# Designing a minibinder for an Acidovorax methyl-accepting transducer domain-containing protein

Target sequence: MGHSNNQLAMSASTVAGQGGDVVAEVVTTMKGINDSSKKIADIKAGTTMTEVVGAIRRVTDIMGEISAASSEQSTGVSQVGEAVTQMDQVTQQNAALVEEMAAAASSLSHQAQALVGAVAVFKLDARAFPSN

Starting binder, 94 residues: PTRRERLARQNRDVLRMVRTGSGSPGEQRDARLDLLDNIEDFAVDLLAELAALPDPPFPGPPAAIAVKRRQAAVAAELRDILALVRELRREVAS

Structure prediction before any mutation:
Amino acid sequence: MGHSNNQLAMSASTVAGQGGDVVAEVVTTMKGINDSSKKIADIKAGTTMTEVVGAIRRVTDIMGEISAASSEQSTGVSQVGEAVTQMDQVTQQNAALVEEMAAAASSLSHQAQALVGAVAVFKLDARAFPSN
Amino acid sequence: PTRRERLARQNRDVLRMVRTGSGSPGEQRDARLDLLDNIEDFAVDLLAELAALPDPPFPGPPAAIAVKRRQAAVAAELRDILALVRELRREVAS
């Protein structure tokens, strides 16, 4: 159980990290394209090329935002994995202690029942107390 | 030794006296009161230990829920033991 959740968390973190690296490379490539496109626009004075340069910049900004979100998701997934591991440890420790305490409670119940029997015999000797 | 083993050792001779009825009437009464006191003290200690068990970071899987349910059941059993012991003490002391 814990291993399956941990493997999923690690796999998701790896994919998120790889996505961030690819986005960073695309951002660098798009900056180069943007610089070249500005030179072309200046020469031809075409408004169409200005619109392409603007679109490239917008994509570059969006890719940066995606990269940051991917990094944040990777961190959150790792934190969940650590919490699950600690939960398993606390649960196992508590289970063992609770069972030890259950055995002690059973022993106490047994001793109390022995006294019930002893007290019941005493009450049958015509010296029984009023109710309660 | 476990809590169960300690309890058994501490109370074995006293319990034997209670079961066999040996000793004078005063000695029998004192033995019953001693056993009741020991049971009460140990039950109170166990309840405190159950209450002090750490919570997992979040409620979660069935295993953690089952442990909490078992913990509550053991606590309820100990409270029933305390109620019985206190009733028996009143009967033995009167």

Every structure and every effect on binding described here is a computational prediction, not a measurement.

## Step 1: F42E + Q71E + E77I + I81V

What is the binding outcome of F42E + Q71E + E77I + I81V?

Prediction: An improvement, so this variant becomes the template, the best design so far and the base for further substitutions. In the binder's third helix, Ile77 rests against target Ala105, which glutamate only grazed. The smaller Val81 gives up Ala105 but keeps target Leu108 and Ser109. Glu42 in the second helix and Glu71 in the third retain their predecessors' partners, target Leu108 and Val98, and binder Val92 now reaches target Val119. A nonpolar side chain plausibly suits Ala105 better than a charged one, but no single substitution can be credited.

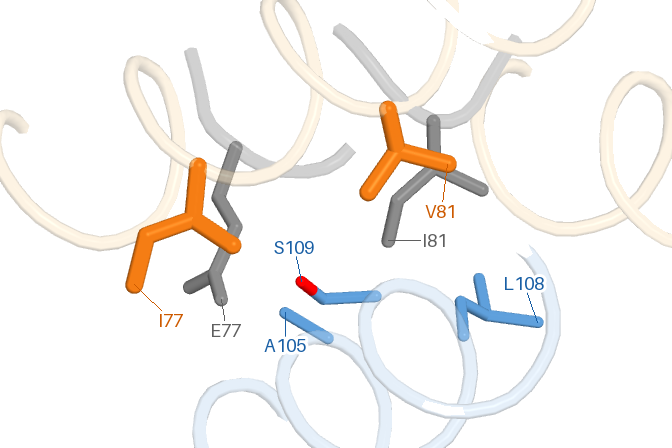
I81V and E77I near target Ala105, Leu108 and Ser109, with old side chains in gray, new ones in orange and target residues in blue. The close-ups each come from a single predicted structure, whose polar contacts are dashed; the description keeps to bonds found in a majority of the models.

## Step 2: N11S

Does the N11S variant bind more tightly or more loosely than the template?

Prediction: Far more loosely, with no reliable placement on the target. Asn11, in the binder's first helix, lies against target Gln111. Serine is also polar but is shorter, and may be unable to bridge that distance.

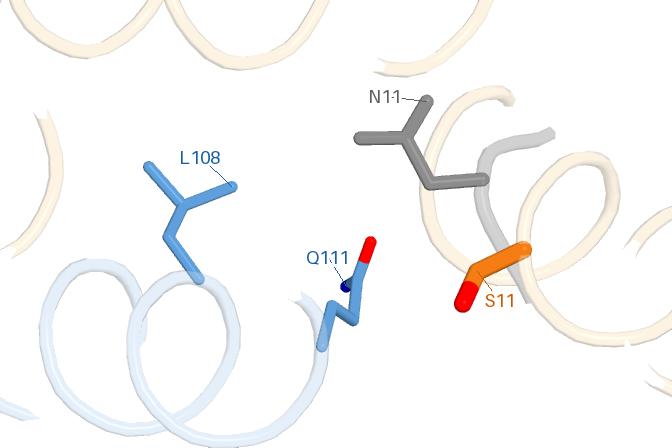
N11S laid onto the template's pose, near target Leu108 and Gln111.

## Step 3: P57A

Does P57A weaken binding?

Prediction: No, binding looks unaffected, and the template stays. Pro57, in the loop between the binder's second and third helices, touches target Met87, while alanine only brushes it. That contact seems to contribute little.

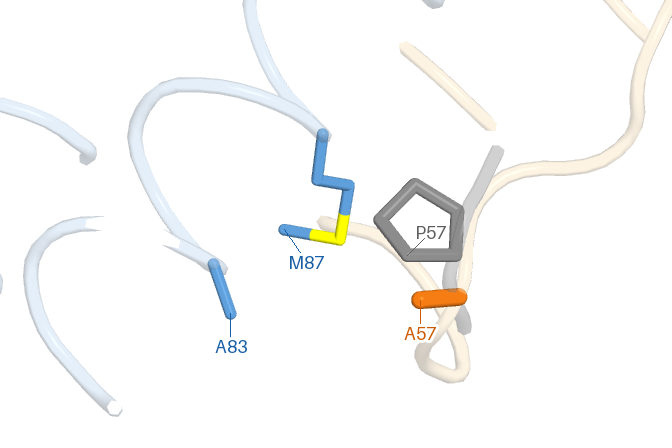
P57A beside target Ala83 and Met87.

## Step 4: A93L

What does A93L do to binding?

Prediction: It improves it, and the variant becomes the template. Neither alanine nor leucine makes lasting contact with the target from this spot at the end of the binder's third helix. Elsewhere, binder Arg32 gains target Ala118 and binder Leu84 gains target Gln113. The effect may be indirect, and the local contacts do not explain it.

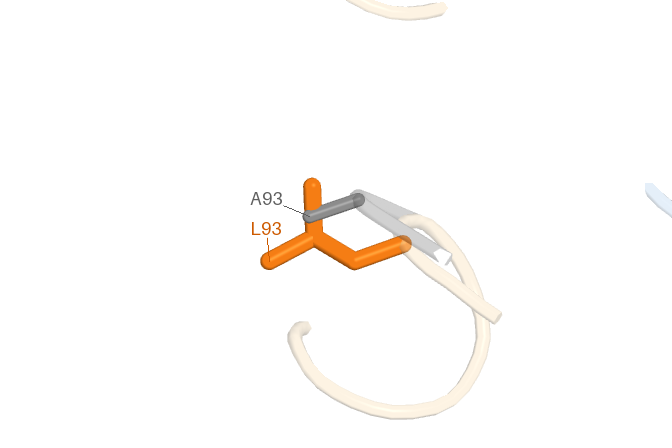
A93L, with no target residue close enough to be drawn.

## Step 5: F58N

Is the F58N variant a tighter or a looser binder than the template?

Prediction: Tighter, and it takes over as the template. Phe58 in the binder's loop covers target Ala83, Val84 and Met87, whereas asparagine has no settled partner. Binder Pro57 gains target Val90, and binder Leu84 loses target Gln113. Giving up an aromatic contact usually costs something, so perhaps the loop sits better without the bulky ring.

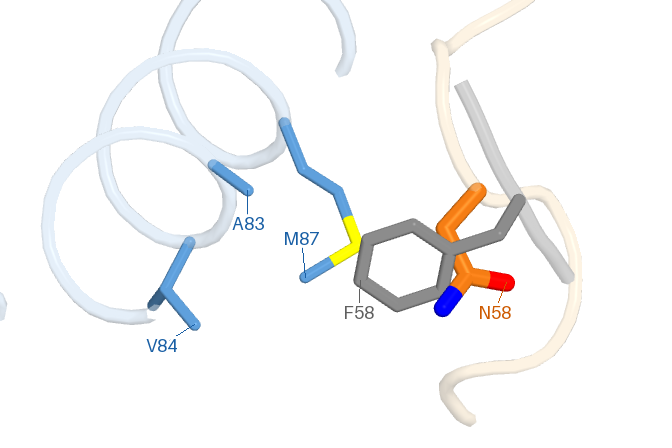
F58N near target Ala83, Val84 and Met87.

## Step 6: L7F + L36F + P57E + E91G

Does L7F + L36F + P57E + E91G weaken binding?

Prediction: Yes, greatly. In the binder's first helix, Phe7 keeps target Leu108 and Gln111 but loses leucine's contact with Ala104 and the backbone hydrogen bond to Gln111. Phe36 still meets target Leu115. Glu57 leaves target Val90, and Gly91 only skims target Lys123, where Glu91 had a backbone hydrogen bond. Glycine may also loosen the third helix. New contacts from binder Arg3 and Arg4 to target Glu100 and Ser107, respectively, do not appear to compensate, and the blame cannot be apportioned.

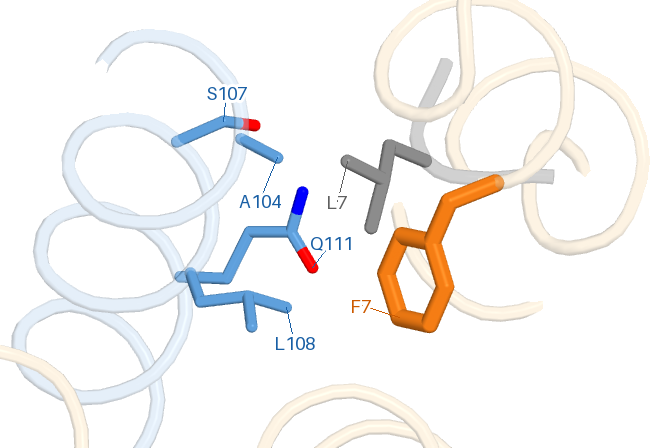
L7F among target Ala104, Ser107, Leu108 and Gln111.

## Step 7: E42R

What is the binding outcome of E42R?

Prediction: A large reduction, leaving no dependable model of the complex. Binder Glu42 lies against target Leu108, as phenylalanine did originally, so an acid is not essential for that contact. Arginine's length or positive charge may be what fits poorly beside this nonpolar patch.

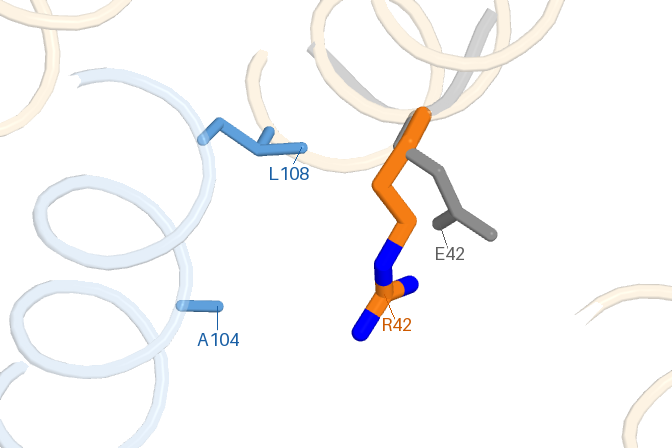
E42R laid onto the template's pose, near target Ala104 and Leu108.

## Step 8: L7S + E49Y + E71Y + L84I

Does L7S + E49Y + E71Y + L84I bind more tightly or more loosely than the template?

Prediction: Much more loosely, and its position on the target is uncertain. All three binder helices are affected. In the template, Leu7 meets target Ala104, Leu108 and Gln111, Glu49 meets Met101, Glu71 meets Val98, and Leu84 meets Ala112 and Val116. Serine removes nonpolar surface, the tyrosines add bulk, and isoleucine branches closer to the backbone. Any of these could disturb the fit.

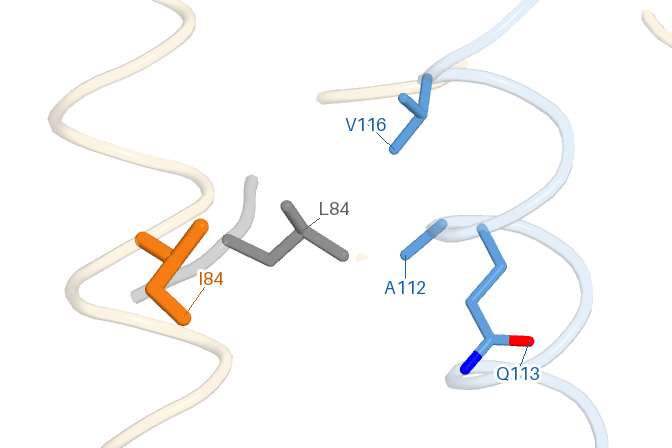
L84I laid onto the template's pose, near target Ala112, Gln113 and Val116.

## Step 9: L88I

Does L88I weaken binding?

Prediction: Yes, it does. Leu88, in the binder's third helix, spans target Leu115, Val116 and Val119. Isoleucine loses Val119, although binder Arg32 picks up Leu115. The two side chains are equal in size, which suggests that this hydrophobic patch is sensitive to shape.

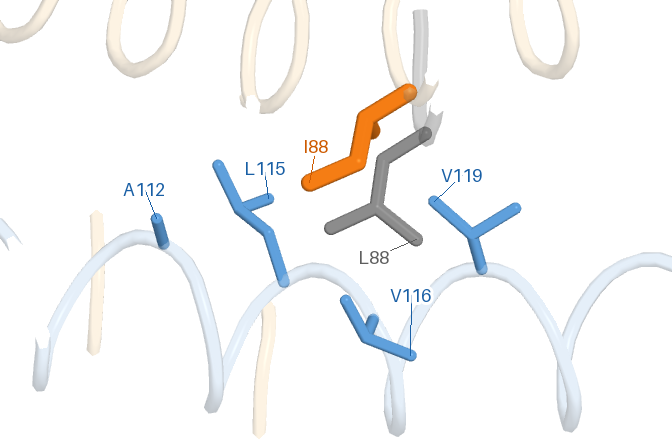
L88I beside target Ala112, Leu115, Val116 and Val119.

## Step 10: R70L

How does R70L affect binding?

Prediction: It reduces it sharply, and no credible bound arrangement emerges. Arg70, in the binder's third helix, lies along target Val98 and forms a salt bridge with target Glu99. Leucine could offer nonpolar contact but cannot pair with the acid, so the lost charge is a likely cause.

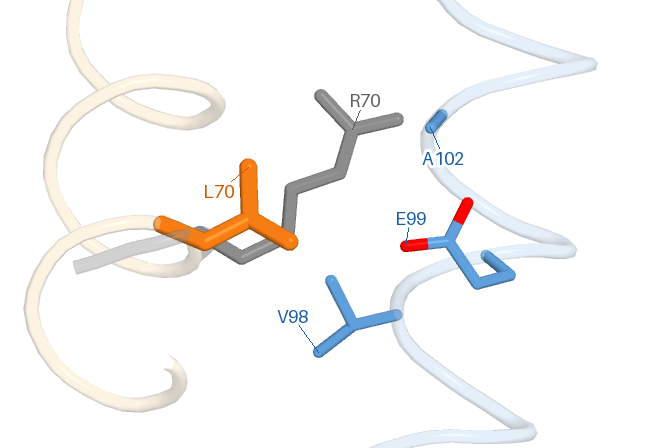
R70L laid onto the template's pose, near target Val98, Glu99 and Ala102.

## Step 11: L7E

Does the L7E variant hold the target more tightly or more loosely than the template?

Prediction: More loosely. Binder Leu7 nestles against target Ala104 and Leu108, with a backbone hydrogen bond to Gln111. Glutamate keeps none of these consistently, and the binder shifts on the target. A charged group is probably a poor match for that nonpolar surface.

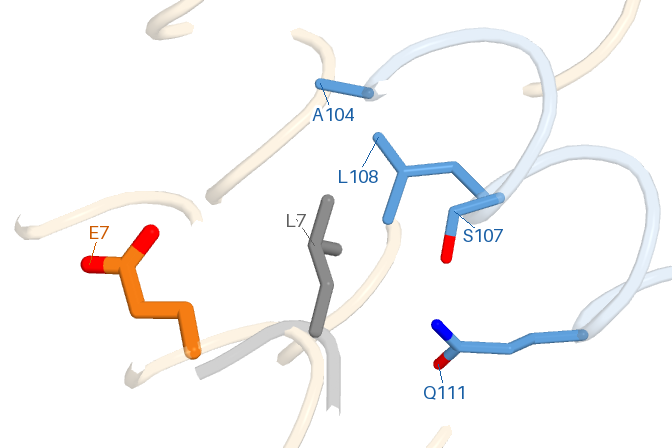
L7E near target Ala104, Ser107, Leu108 and Gln111.

## Step 12: N58Q + R70E + I77V + V92A

Does N58Q + R70E + I77V + V92A weaken binding?

Prediction: Yes, severely. Binder Glu70 loses the salt bridge to target Glu99 and hardly reaches Val98. The smaller Val77 only grazes target Ala105 and Ser109, and Ala92 lets go of target Val119. Gln58 stays unengaged, like asparagine, while binder Pro57 loses target Val90. Binder Arg4 and Arg32 gain target Ala103 and Leu115, respectively. Putting an acid near Glu99 is a plausible culprit, in line with step 10, but it is not tested alone.

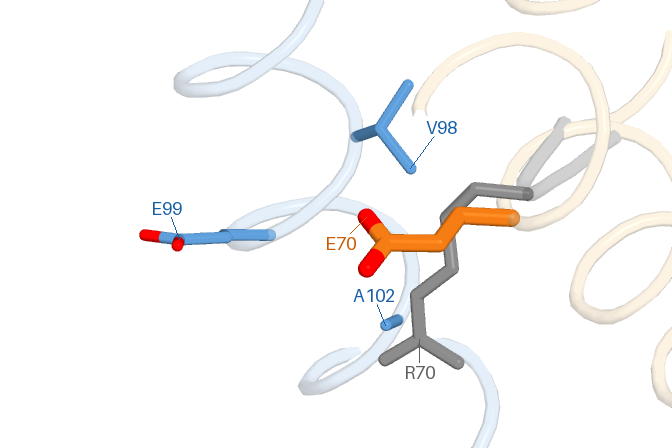
R70E beside target Val98, Glu99 and Ala102.

## Step 13: L7A + N58A + E71R + I77M

What is the binding outcome of L7A + N58A + E71R + I77M?

Prediction: A large reduction. Binder Ala7 drops leucine's contacts with target Ala104, Leu108 and Gln111, and Arg71 has only a marginal hold on target Val98. Met77 preserves the contact with target Ala105, and position 58 remains free. Binder Pro57 and Val74 also lose target Val90 and Met101, respectively. The loss at position 7 echoes step 11, though the other substitutions may share responsibility.

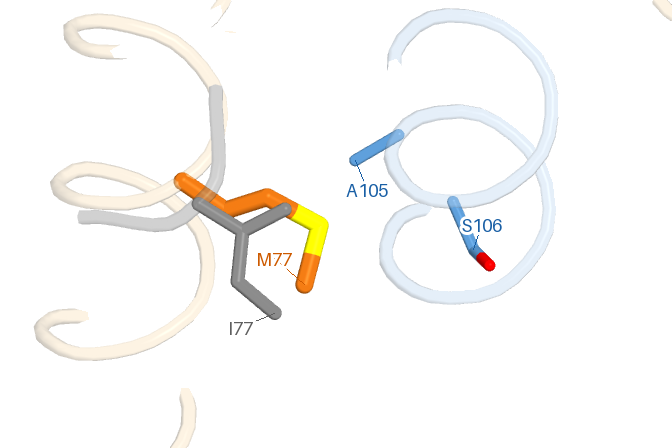
I77M near target Ala105 and Ser106.

## Step 14: Q10W + V14M + V67L + L84D

Is Q10W + V14M + V67L + L84D a tighter or a looser binder than the template?

Prediction: Far looser. In the binder's first helix, Trp10 forfeits glutamine's hydrogen bond to target Gln111, and Met14 loses valine's contacts with Gln111, Ala114 and Leu115. In the third, Leu67 adds target Thr91 and Val98 to Asn94 and Ala95, while Asp84 trades nonpolar contact with target Ala112 and Val116 for a hydrogen bond to Gln113. Binder Pro57 also slips off target Val90. The losses seem to outweigh the additions, with no one substitution singled out.

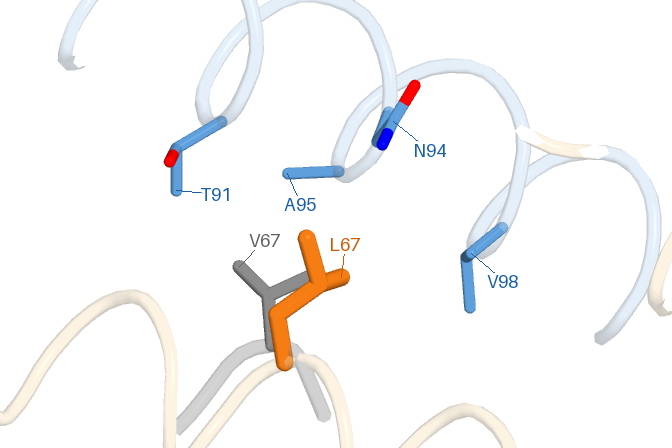
V67L among target Thr91, Asn94, Ala95 and Val98.

## Step 15: V14K + L53I + E71S + L78I

Does V14K + L53I + E71S + L78I weaken binding?

Prediction: Yes, heavily, and the binder cannot be placed with confidence. Lys14 brings a charge to where valine meets target Gln111, Ala114 and Leu115. Ser71 shortens the side chain facing target Val98. The isoleucines reshape the contacts of loop residue 53 with target Leu97 and of third-helix residue 78 with target Ala105. Which change matters most is unresolved.

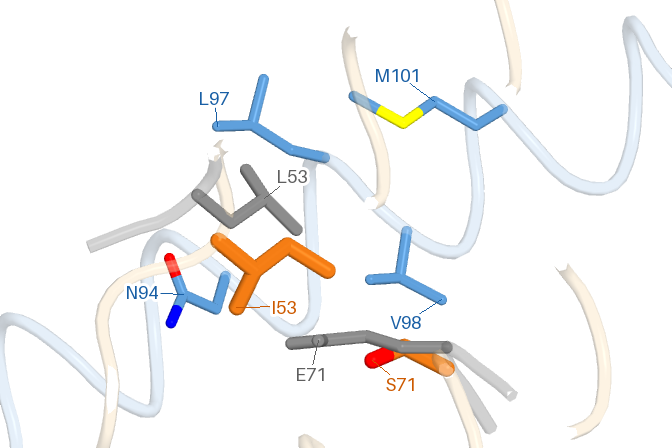
L53I and E71S laid onto the template's pose, near target Asn94, Leu97, Val98 and Met101.

## Step 16: L50M

What does L50M do to binding?

Prediction: No meaningful shift, so the template is kept. In the binder's second helix, methionine touches target Met101 just as leucine does, although neighboring Glu49 loses that contact. A flexible nonpolar side chain of similar size appears to serve equally well.

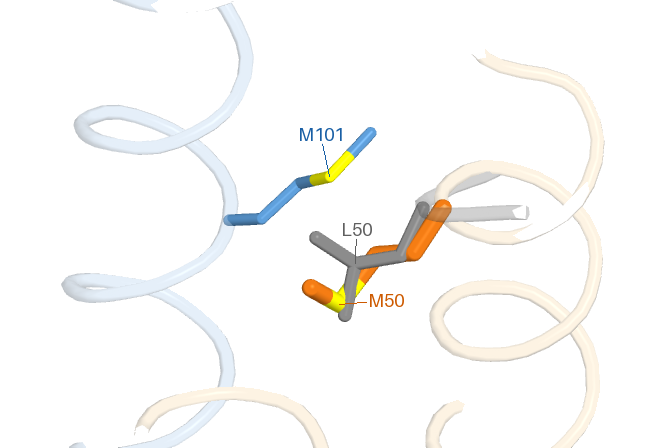
L50M beside target Met101, with the old binder laid onto the new pose.

## Step 17: N11H

Does the N11H variant bind more tightly or more loosely than the template?

Prediction: More loosely. Binder His11 keeps asparagine's contact with target Gln111 and adds a hydrogen bond to its backbone. Binder Arg4, Val18 and Leu53 also gain target Ala104, Ala118 and Met101, respectively. These additions do not explain the decline. With both the smaller serine and the larger histidine faring worse, the position may need asparagine's particular size and geometry.

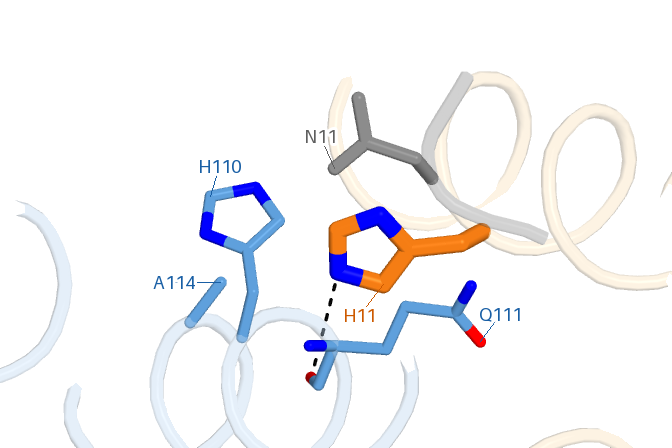
N11H near target His110, Gln111 and Ala114, with the old binder laid onto the new pose.

## Step 18: R3Q

Does R3Q weaken binding?

Prediction: No, it binds about as well, and the template is unchanged. Near the start of the binder's first helix, Arg3 only brushes target Ala104, and glutamine only brushes target Glu100. Binder Leu53 gains target Met101. The starting design's salt bridge between Arg3 and Glu100 is already absent from the template, so there is probably little to lose.

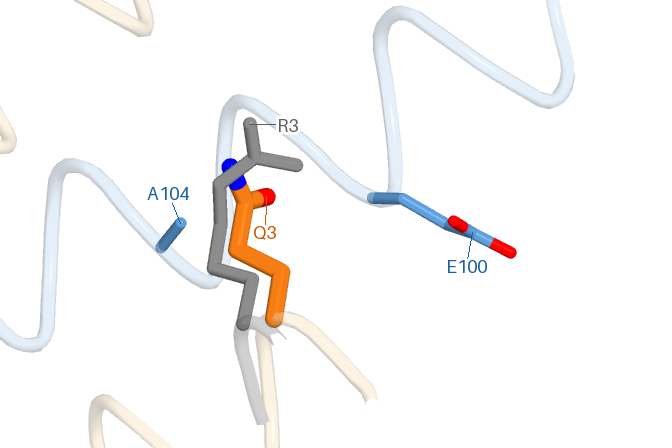
R3Q near target Glu100 and Ala104, with the old binder laid onto the new pose.

## Step 19: E71F

What is the binding outcome of E71F?

Prediction: A steep reduction, with no trustworthy bound structure. Binder Glu71 rests against target Val98, as the original glutamine did. Phenylalanine might seem a natural partner for valine, but its rigid ring may not fit there. The variants carrying tyrosine, arginine or serine here also fare badly, though each includes other substitutions.

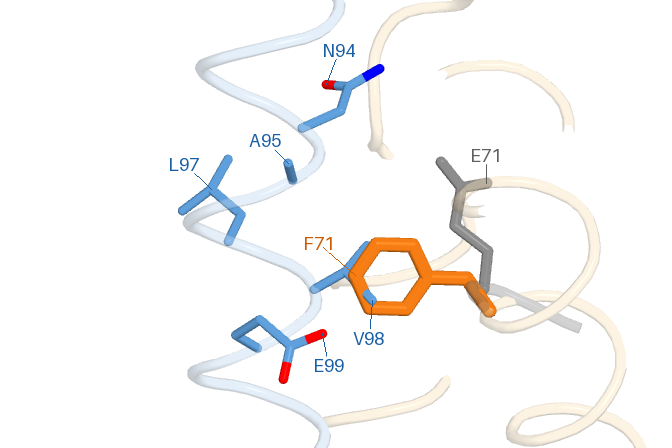
E71F laid onto the template's pose, near target Asn94, Ala95, Leu97, Val98 and Glu99.

## The resulting design

The best design is the template from step 5, carrying F42E + F58N + Q71E + E77I + I81V + A93L. It is predicted to bind far better than the starting binder, through a confidently modelled interface.

Final sequence: PTRRERLARQNRDVLRMVRTGSGSPGEQRDARLDLLDNIEDEAVDLLAELAALPDPPNPGPPAAIAVKRREAAVAAILRDVLALVRELRREVLS

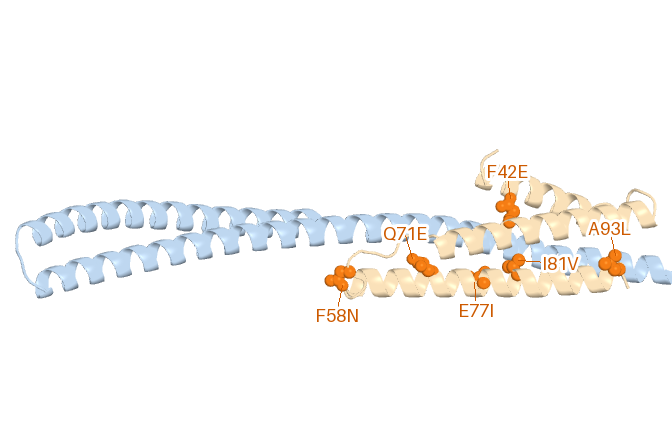
The whole final complex, with the target in pale blue, the binder in pale orange and side chains that differ from the start as orange spheres.

## What does this target want from a binder?

The predictions favor close-fitting aliphatic side chains along the target's largely nonpolar helical face, from Val90 to Phe122. Substitutions tested alone support binder Leu7 against target Ala104 and Leu108, and binder Leu88 against target Leu115, Val116 and Val119. Leucine or methionine at binder position 50 suits target Met101. Binder Val14, Ile77, Val81 and Leu84 extend this surface, though their individual contributions are untested.

The favored polar residues are specific: binder Arg70 pairing with target Glu99, Asn11 beside target Gln111, Glu71 against target Val98 and Glu42 against target Leu108. Away from direct contact, the predictions prefer asparagine to phenylalanine at binder position 58 and leucine to alanine at 93, while positions 3 and 57 tolerate glutamine and alanine, respectively.

They argue against removing the positive charge at binder position 70, and against glutamate at 7, serine or histidine at 11, arginine at 42, phenylalanine at 71 and isoleucine at 88. Extra contacts alone are no assurance of tighter predicted binding.